The target was the HPr-rel-A system PqqD family peptide chaperone from Methyloversatilis discipulorum.

Target sequence: MNRVLWSLVTPEAMSVVNWPDGSVLYNARTTTTTMLTRTAGAIVARLKAGAADTDALAGLWPADDDLPLLELLDALARHGILRAAD

Starting nanobody, numbered sequentially: EVQLVESGGGLVQPGGSLRLSCAASGRISSFFMMAWYRQAPGKGRELVAGITNEGLIIYADSVKGRFTISRDNAKNTLYLQMNSLRPEDTAVYYCAAVSARRRFGVPVTPESFDYWGQGTLVTVSS

This is the structural model for those sequences.
């Protein structure tokens, strides 16, 4: 059984500003602004502190989002925000 | 099947005001984000303002403090109040929307938006 460890691609270049209504991600390397859902913002903010496996990220998950956690993580990875490490 | 129709453009003198409206055929509360973009002749489309379904707002630096984005979910309408207009604000203004059902968020670039209106021309001239 392989555990997937997730990390931000460039944590030192990524800034997250959290508001009650959502989050804004700024990537200084690409000069890109992204408007994040509240759930995605929480994941990015957690990963600023270091890599985490899927189970640790699931502990942050609000139950009312019907998007499966793995689909969210894969989408963030496809957009170059995070990656599966190791 | 989603239609966005802009209105409210026109000719106005510098320092004047206009309010743009964008009527949607579907529920605007179901979009992750709606935005106003503009395109001046010979240039690409640039973000003016965006608003998410949760109410988070972003403005381009060039319009901050002069323009206000808002929406009325009951009327299915997005608004852009434009004050203190300048000649450099002259452009075709577009309403845009993205469905967010399976999205983590939206990079703020024109390629991220699924639906676009036809545009409404704003001319700011003496």
């Amino acid at each position: 059984m392989n555990r997937v460890l997730w990390s931000l691609v460039t944590p030192e270049a990524m800034s997250v500003v959290n508001w009650p209504d959502g989050s804004v991600l700024y990537n200084a390397r690409t000069t890109t602004t992204t408007m994040l859902t509240r759930t995605a913002g929480a994941i990015v903010a957690r990963l600023k502190a270091g890599a985490a496996d899927t189970d640790a990220l699931a502990g942050l998950w609000p139950a009312d989002d019907d998007l499966p956690l793995l689909e969210l993580l894969d989408a963030l990875a496809r957009h170059g925000i995070l990656r599966a490490a190791d | 099947e989603v239609q966005l129709v802009e209105s409210g453009g026109g000719l106005v003198q510098p320092g004047g005001s206009l309010r743009l409206s964008c009527a949607a055929s579907g529920r605007i509360s179901s979009f992750f984000m709606m935005a106003w973009y503009r395109q001046a002749p010979g240039k690409g489309r640039e973000l003016v303002a965006g608003i998410t379904n949760e109410g988070l707002i972003i403005y381009a630096d060039s319009v901050k403090g002069r323009f206000t984005i808002s929406r009325d979910n009951a009327k299915n309408t997005l608004y852009l109040q434009m004050n203190s207009l300048r000649p450099e604000d002259t452009a075709v203004y577009y309403c845009a929307a993205v469905s967010a059902r399976r999205r983590f968020g939206v990079p703020v670039t024109p390629e991220s938006f699924d639906y676009w209106g036809q545009g409404t021309l704003v001319t700011v001239s003496s």

All structures and binding effects here came from computation, not measurement.

## Design 1: Ile58 and Val106

With phenylalanine in place of the binder's Ile58 and arginine in place of Val106, predicted binding came out weaker than for the parent sequence, here the starting nanobody. Both original residues met target Met35: Ile58 in CDR2 by packing, Val106 in CDR3 by a backbone hydrogen bond. The variant could not be placed reliably, and the result did not separate the two changes.

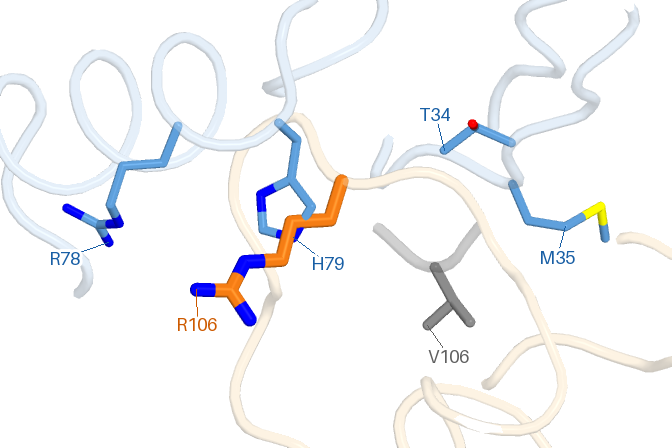
Arginine (orange) in place of Val106 (gray), overlaid on the parent's pose, with target Thr34, Met35, Arg78 and His79 in blue. Here and below, any dashes link polar atoms that lie close in one sampled model; the description keeps to bonds found in a majority of the models.

## Design 2: Arg102

With isoleucine in place of Arg102, the target was predicted to be held about equally tightly. Neither residue made a lasting target contact from this CDR3 position, which probably explains why losing the charge mattered little.

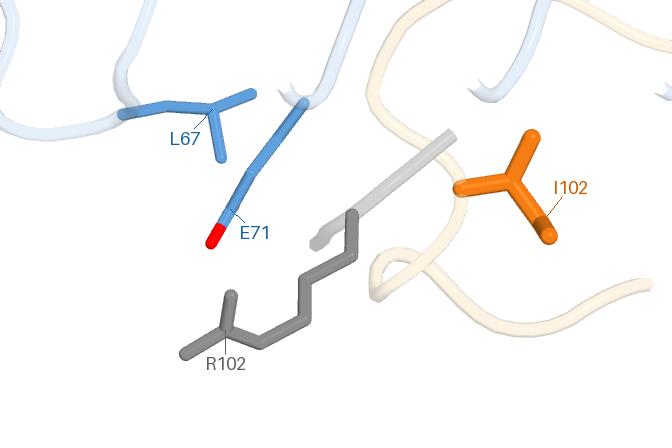
Isoleucine in place of Arg102, with target Leu67 and Glu71.

## Design 3: Ile58

The variant with only phenylalanine in place of Ile58 was a weaker predicted binder than the parent sequence. Its contacts were uncertain, but a rigid ring may have fitted against target Met35 less well than isoleucine did.

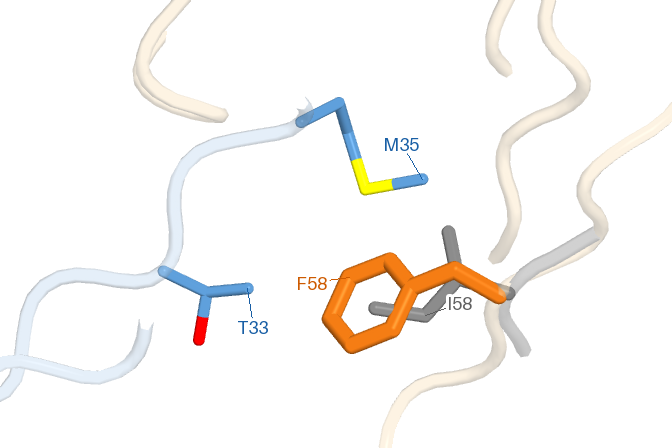
Phenylalanine in place of Ile58, with target Thr33 and Met35.

## Design 4: Phe104

The computed verdict on leucine in place of Phe104 was reduced binding. This CDR3 phenylalanine made a backbone hydrogen bond with target Thr37 and lay against Leu72, Ala75, Leu76, His79 and Ile81. Leucine's position was unresolved; being smaller, it perhaps covered that largely hydrophobic patch less fully.

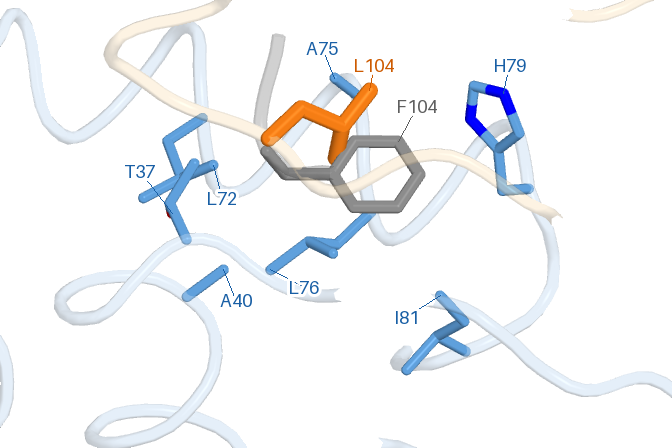
Leucine in place of Phe104, with target Thr37, Leu72, Ala75, Leu76, His79 and Ile81.

## Design 5: Gly55

Threonine in place of Gly55 left modelled binding about as it was. This CDR2 glycine only grazed target Asp21, so there may have been little to lose. No dependable structure showed what threonine did.

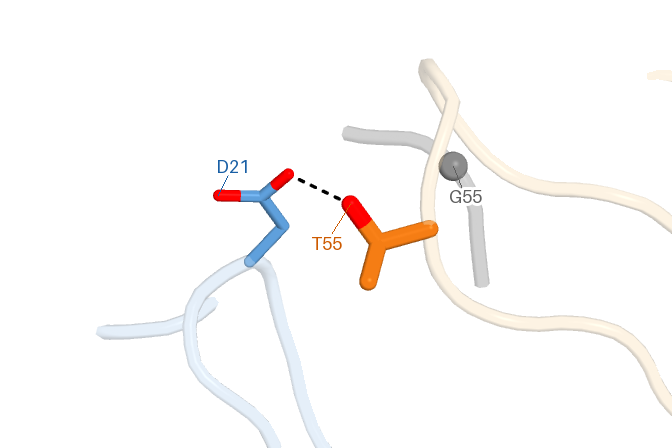
Threonine in place of Gly55, with target Asp21.

## Design 6: Gly105

By prediction, tryptophan in place of Gly105 left the nanobody binding about as tightly. The glycine, in CDR3, had only brushed target Met35, Leu36 and Thr37. Tryptophan's placement was uncertain, so contacts could not explain why so much added bulk was neutral.

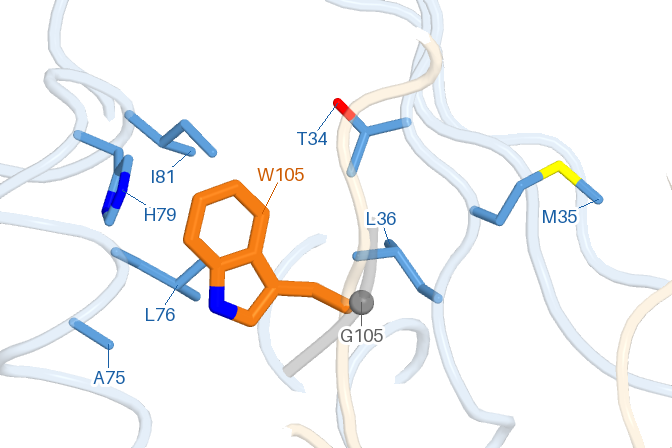
Tryptophan in place of Gly105, with target Thr34, Met35, Leu36, Ala75 and His79.

## Design 7: Glu54 and Ile58

With aspartate in place of Glu54 and tyrosine in place of Ile58, computed binding came out weaker. In CDR2, Glu54 had formed a salt bridge with target Arg38, while Ile58 rested on target Met35. The new contacts were unclear. Aspartate's shorter reach could have hurt, as could another aromatic ring at position 58.

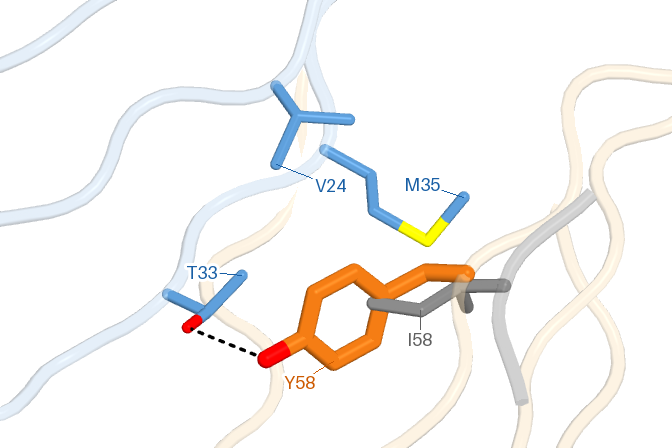
Tyrosine in place of Ile58, with target Val24, Thr33 and Met35.

## Design 8: Phe104 and Val106

With serine in place of both Phe104 and Val106, the target was expected to be held more weakly. Serine could in principle keep their backbone hydrogen bonds to target Thr37 and Met35, though no trustworthy structure emerged. Lost hydrophobic surface was a plausible cause.

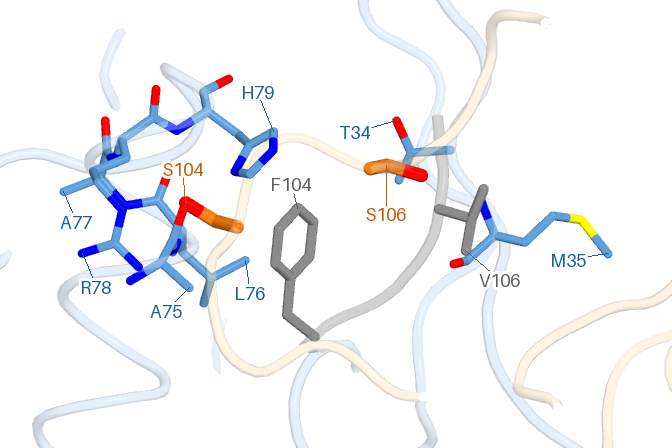
Serine in place of Phe104 and Val106, overlaid on the parent's pose, with target Thr34, Met35, Ala75, Leu76 and His79.

## Design 9: Leu56

The variant with methionine in place of Leu56 was little different from the parent sequence in predicted binding. This CDR2 leucine nestled among target Trp19, Asp21, Gly22, Ser23, Val24 and Met35. Methionine, nonpolar and similar in size, may have filled the same space, although its position was not established.

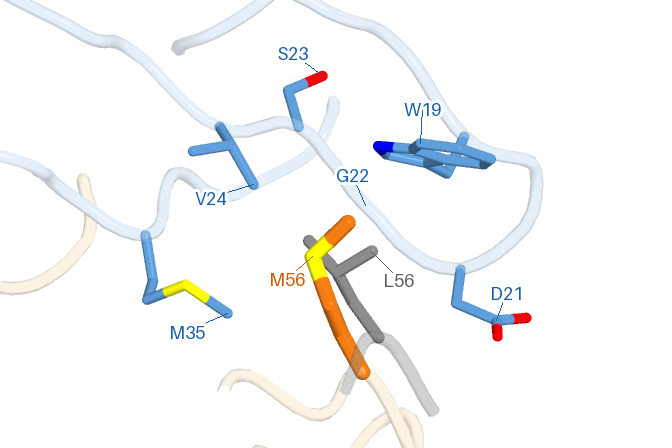
Methionine in place of Leu56, with target Trp19, Asp21 to Val24, and Met35.

## Design 10: Leu56 and Ile58

For valine in place of Leu56 and asparagine in place of Ile58, the modelled verdict was reduced binding. Both original side chains touched target Met35, and the variant's geometry was doubtful. Shortening one, making the other polar, or both could have loosened that packing.

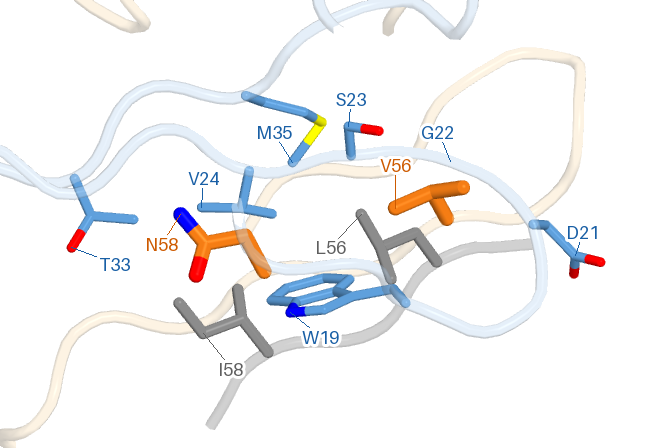
Valine in place of Leu56 and asparagine in place of Ile58, with target Trp19, Val24, Thr33 and Met35.

## Design 11: Val106

Glycine in place of Val106 weakened predicted binding. Valine favors an extended backbone, suited to its hydrogen bond with target Met35. Flexible glycine may have made that shape costlier to hold, but the model was too uncertain to confirm it.

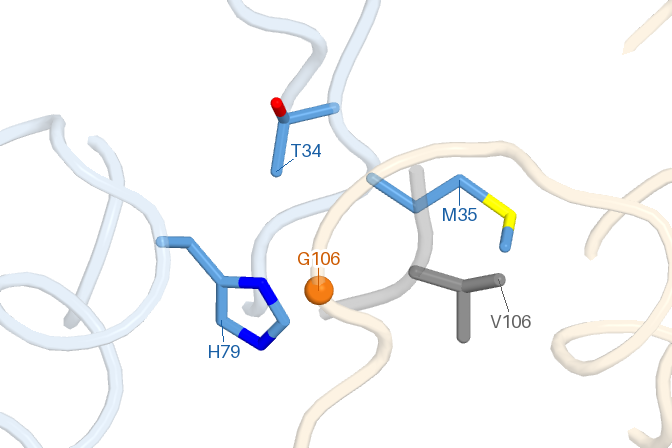
Glycine in place of Val106, with target Thr34, Met35 and His79.

## Design 12: Arg102

Proline in place of Arg102 was predicted to leave the nanobody binding less tightly. Contacts offered no explanation, since arginine had no stable ones and proline could not be located confidently. Given that isoleucine was tolerated, proline's restricted backbone may have distorted CDR3.

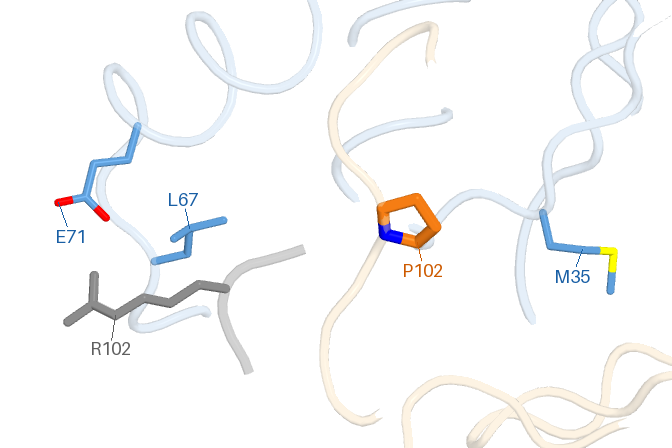
Proline in place of Arg102, overlaid on the parent's pose, with target Met35, Leu67 and Glu71.

## Design 13: Gly105

With leucine in place of Gly105, predicted binding came out far stronger than for the parent sequence, still the starting nanobody. Where glycine had hardly reached the target, leucine packed against its Thr34, Ala75 and His79. Binder Phe104 gave up target Ala75, Leu76 and His79 and picked up Glu71, which also gained a salt bridge with binder Arg103.

Leucine apparently let CDR3 spread along the target helix. Tryptophan had brought no gain, so shape seemed to matter more than bulk. This design became the parent sequence.

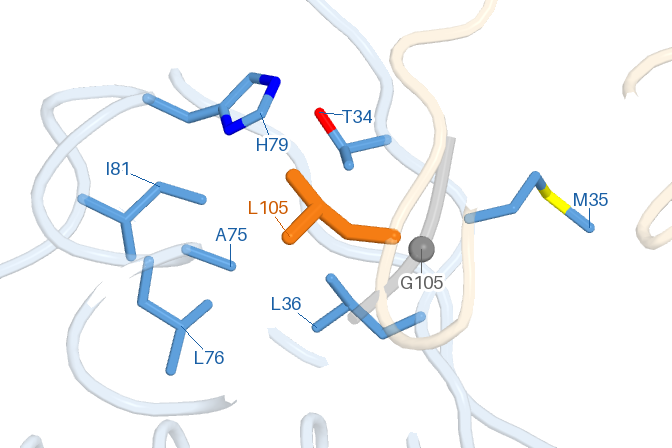
Leucine in place of Gly105, with target Thr34, Leu36, Ala75 and His79.

## Design 14: Met33 and Arg102

With alanine in place of Met33 and asparagine in place of Arg102, the target was predicted to be held more tightly. Met33 in CDR1 had pressed on target Met35; alanine scarcely reached it, but binder Val106 now packed there. Position 102 still had no persistent contact. Alanine may have made room for Val106, though neither change was tested alone. Both were carried into the parent sequence.

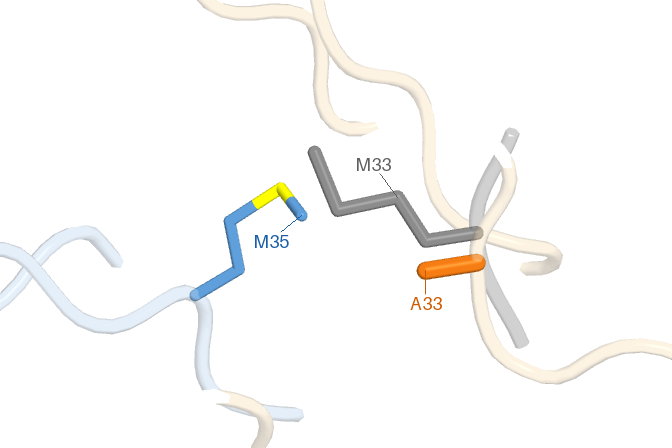
Alanine in place of Met33, with target Met35.

## Design 15: Leu56 and Pro107

The variant with threonine in place of Leu56 and tyrosine in place of Pro107 was a far weaker predicted binder than the new parent sequence. Threonine still touched target Trp19 and Gly22 and formed hydrogen bonds with the Asp21 and Ser23 backbones, but lost packing with Ser23, Val24 and Met35. In CDR3, tyrosine kept proline's contact with target His79, adding a hydrogen bond to its backbone and packing against Thr34.

Binder Ile58 gained target Val24, while binder Leu105 lost target Leu36 and Ala75. The added hydrogen bonds apparently did not repay the lost hydrophobic contact, whichever change was responsible.

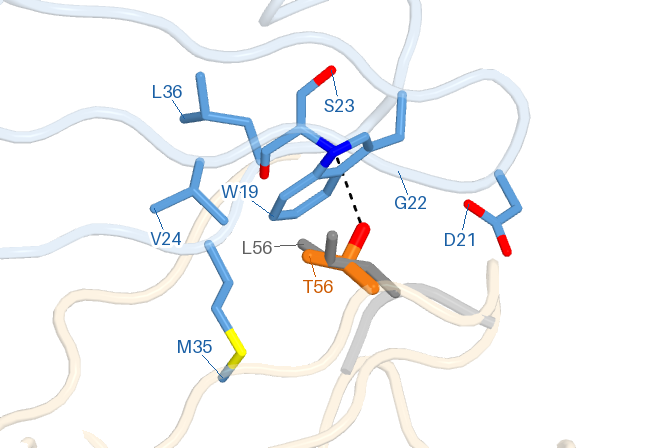
Threonine in place of Leu56, with target Trp19, Asp21 to Val24, and Met35.

## Design 16: Thr52 and Leu56

The computed verdict on asparagine in place of Thr52 and valine in place of Leu56 was greatly reduced binding. Thr52 in CDR2 had leaned on target Met35, which asparagine only skimmed. Valine retained just Gly22 of leucine's target partners, and binder Leu105 lost target Leu36. Both changes withdrew packing from Met35, so either could have contributed.

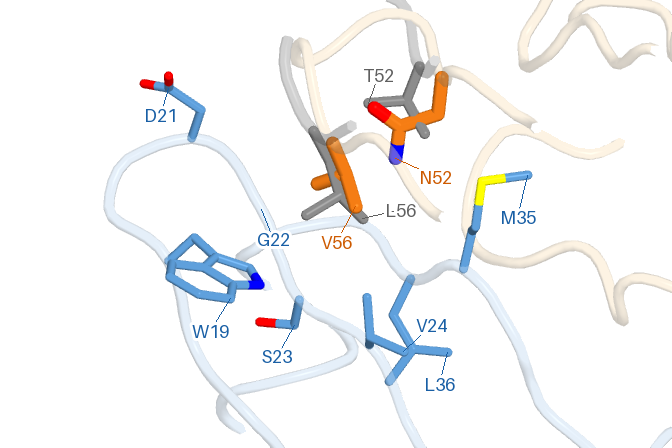
Valine in place of Leu56 and asparagine in place of Thr52, with target Trp19, Gly22, Val24, Met35 and Leu36.

## What the predictions favored

Design 14 was best overall, with alanine in place of Met33, asparagine in place of Arg102 and leucine in place of Gly105. Its predicted binding was far stronger than the starting nanobody's, and its interface was modelled with moderate confidence.

Final sequence: EVQLVESGGGLVQPGGSLRLSCAASGRISSFFAMAWYRQAPGKGRELVAGITNEGLIIYADSVKGRFTISRDNAKNTLYLQMNSLRPEDTAVYYCAAVSARNRFLVPVTPESFDYWGQGTLVTVSS

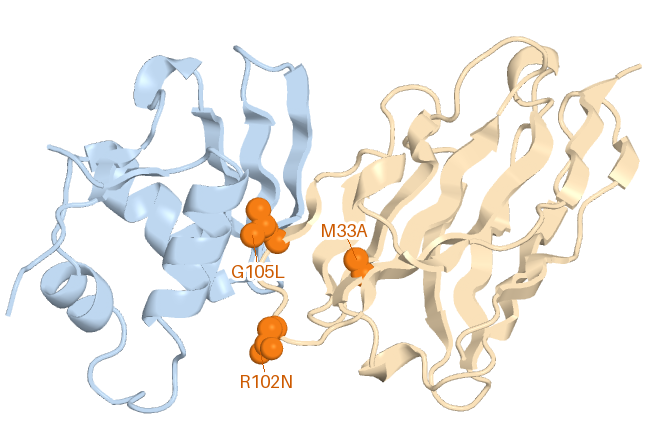
The final complex, with the target pale blue, the binder pale orange and the changed side chains as orange spheres.

The predictions favored a CDR3 whose Phe104, Val106 and Val108 paired backbone to backbone with target Thr37, Met35 and Thr33. Against the target helix, they preferred phenylalanine at binder position 104 and, most clearly, leucine at 105. Around target Met35, they favored keeping the binder's Thr52, Ile58 and Val106, with leucine or methionine at 56. Alanine at 33 and asparagine at 102 were supported only as a pair.

The changes to avoid were phenylalanine at 58, proline at 102, leucine at 104 and glycine at 106. Shorter residues at 56 and polar ones at 58 or 106 also fared poorly, though always alongside another change.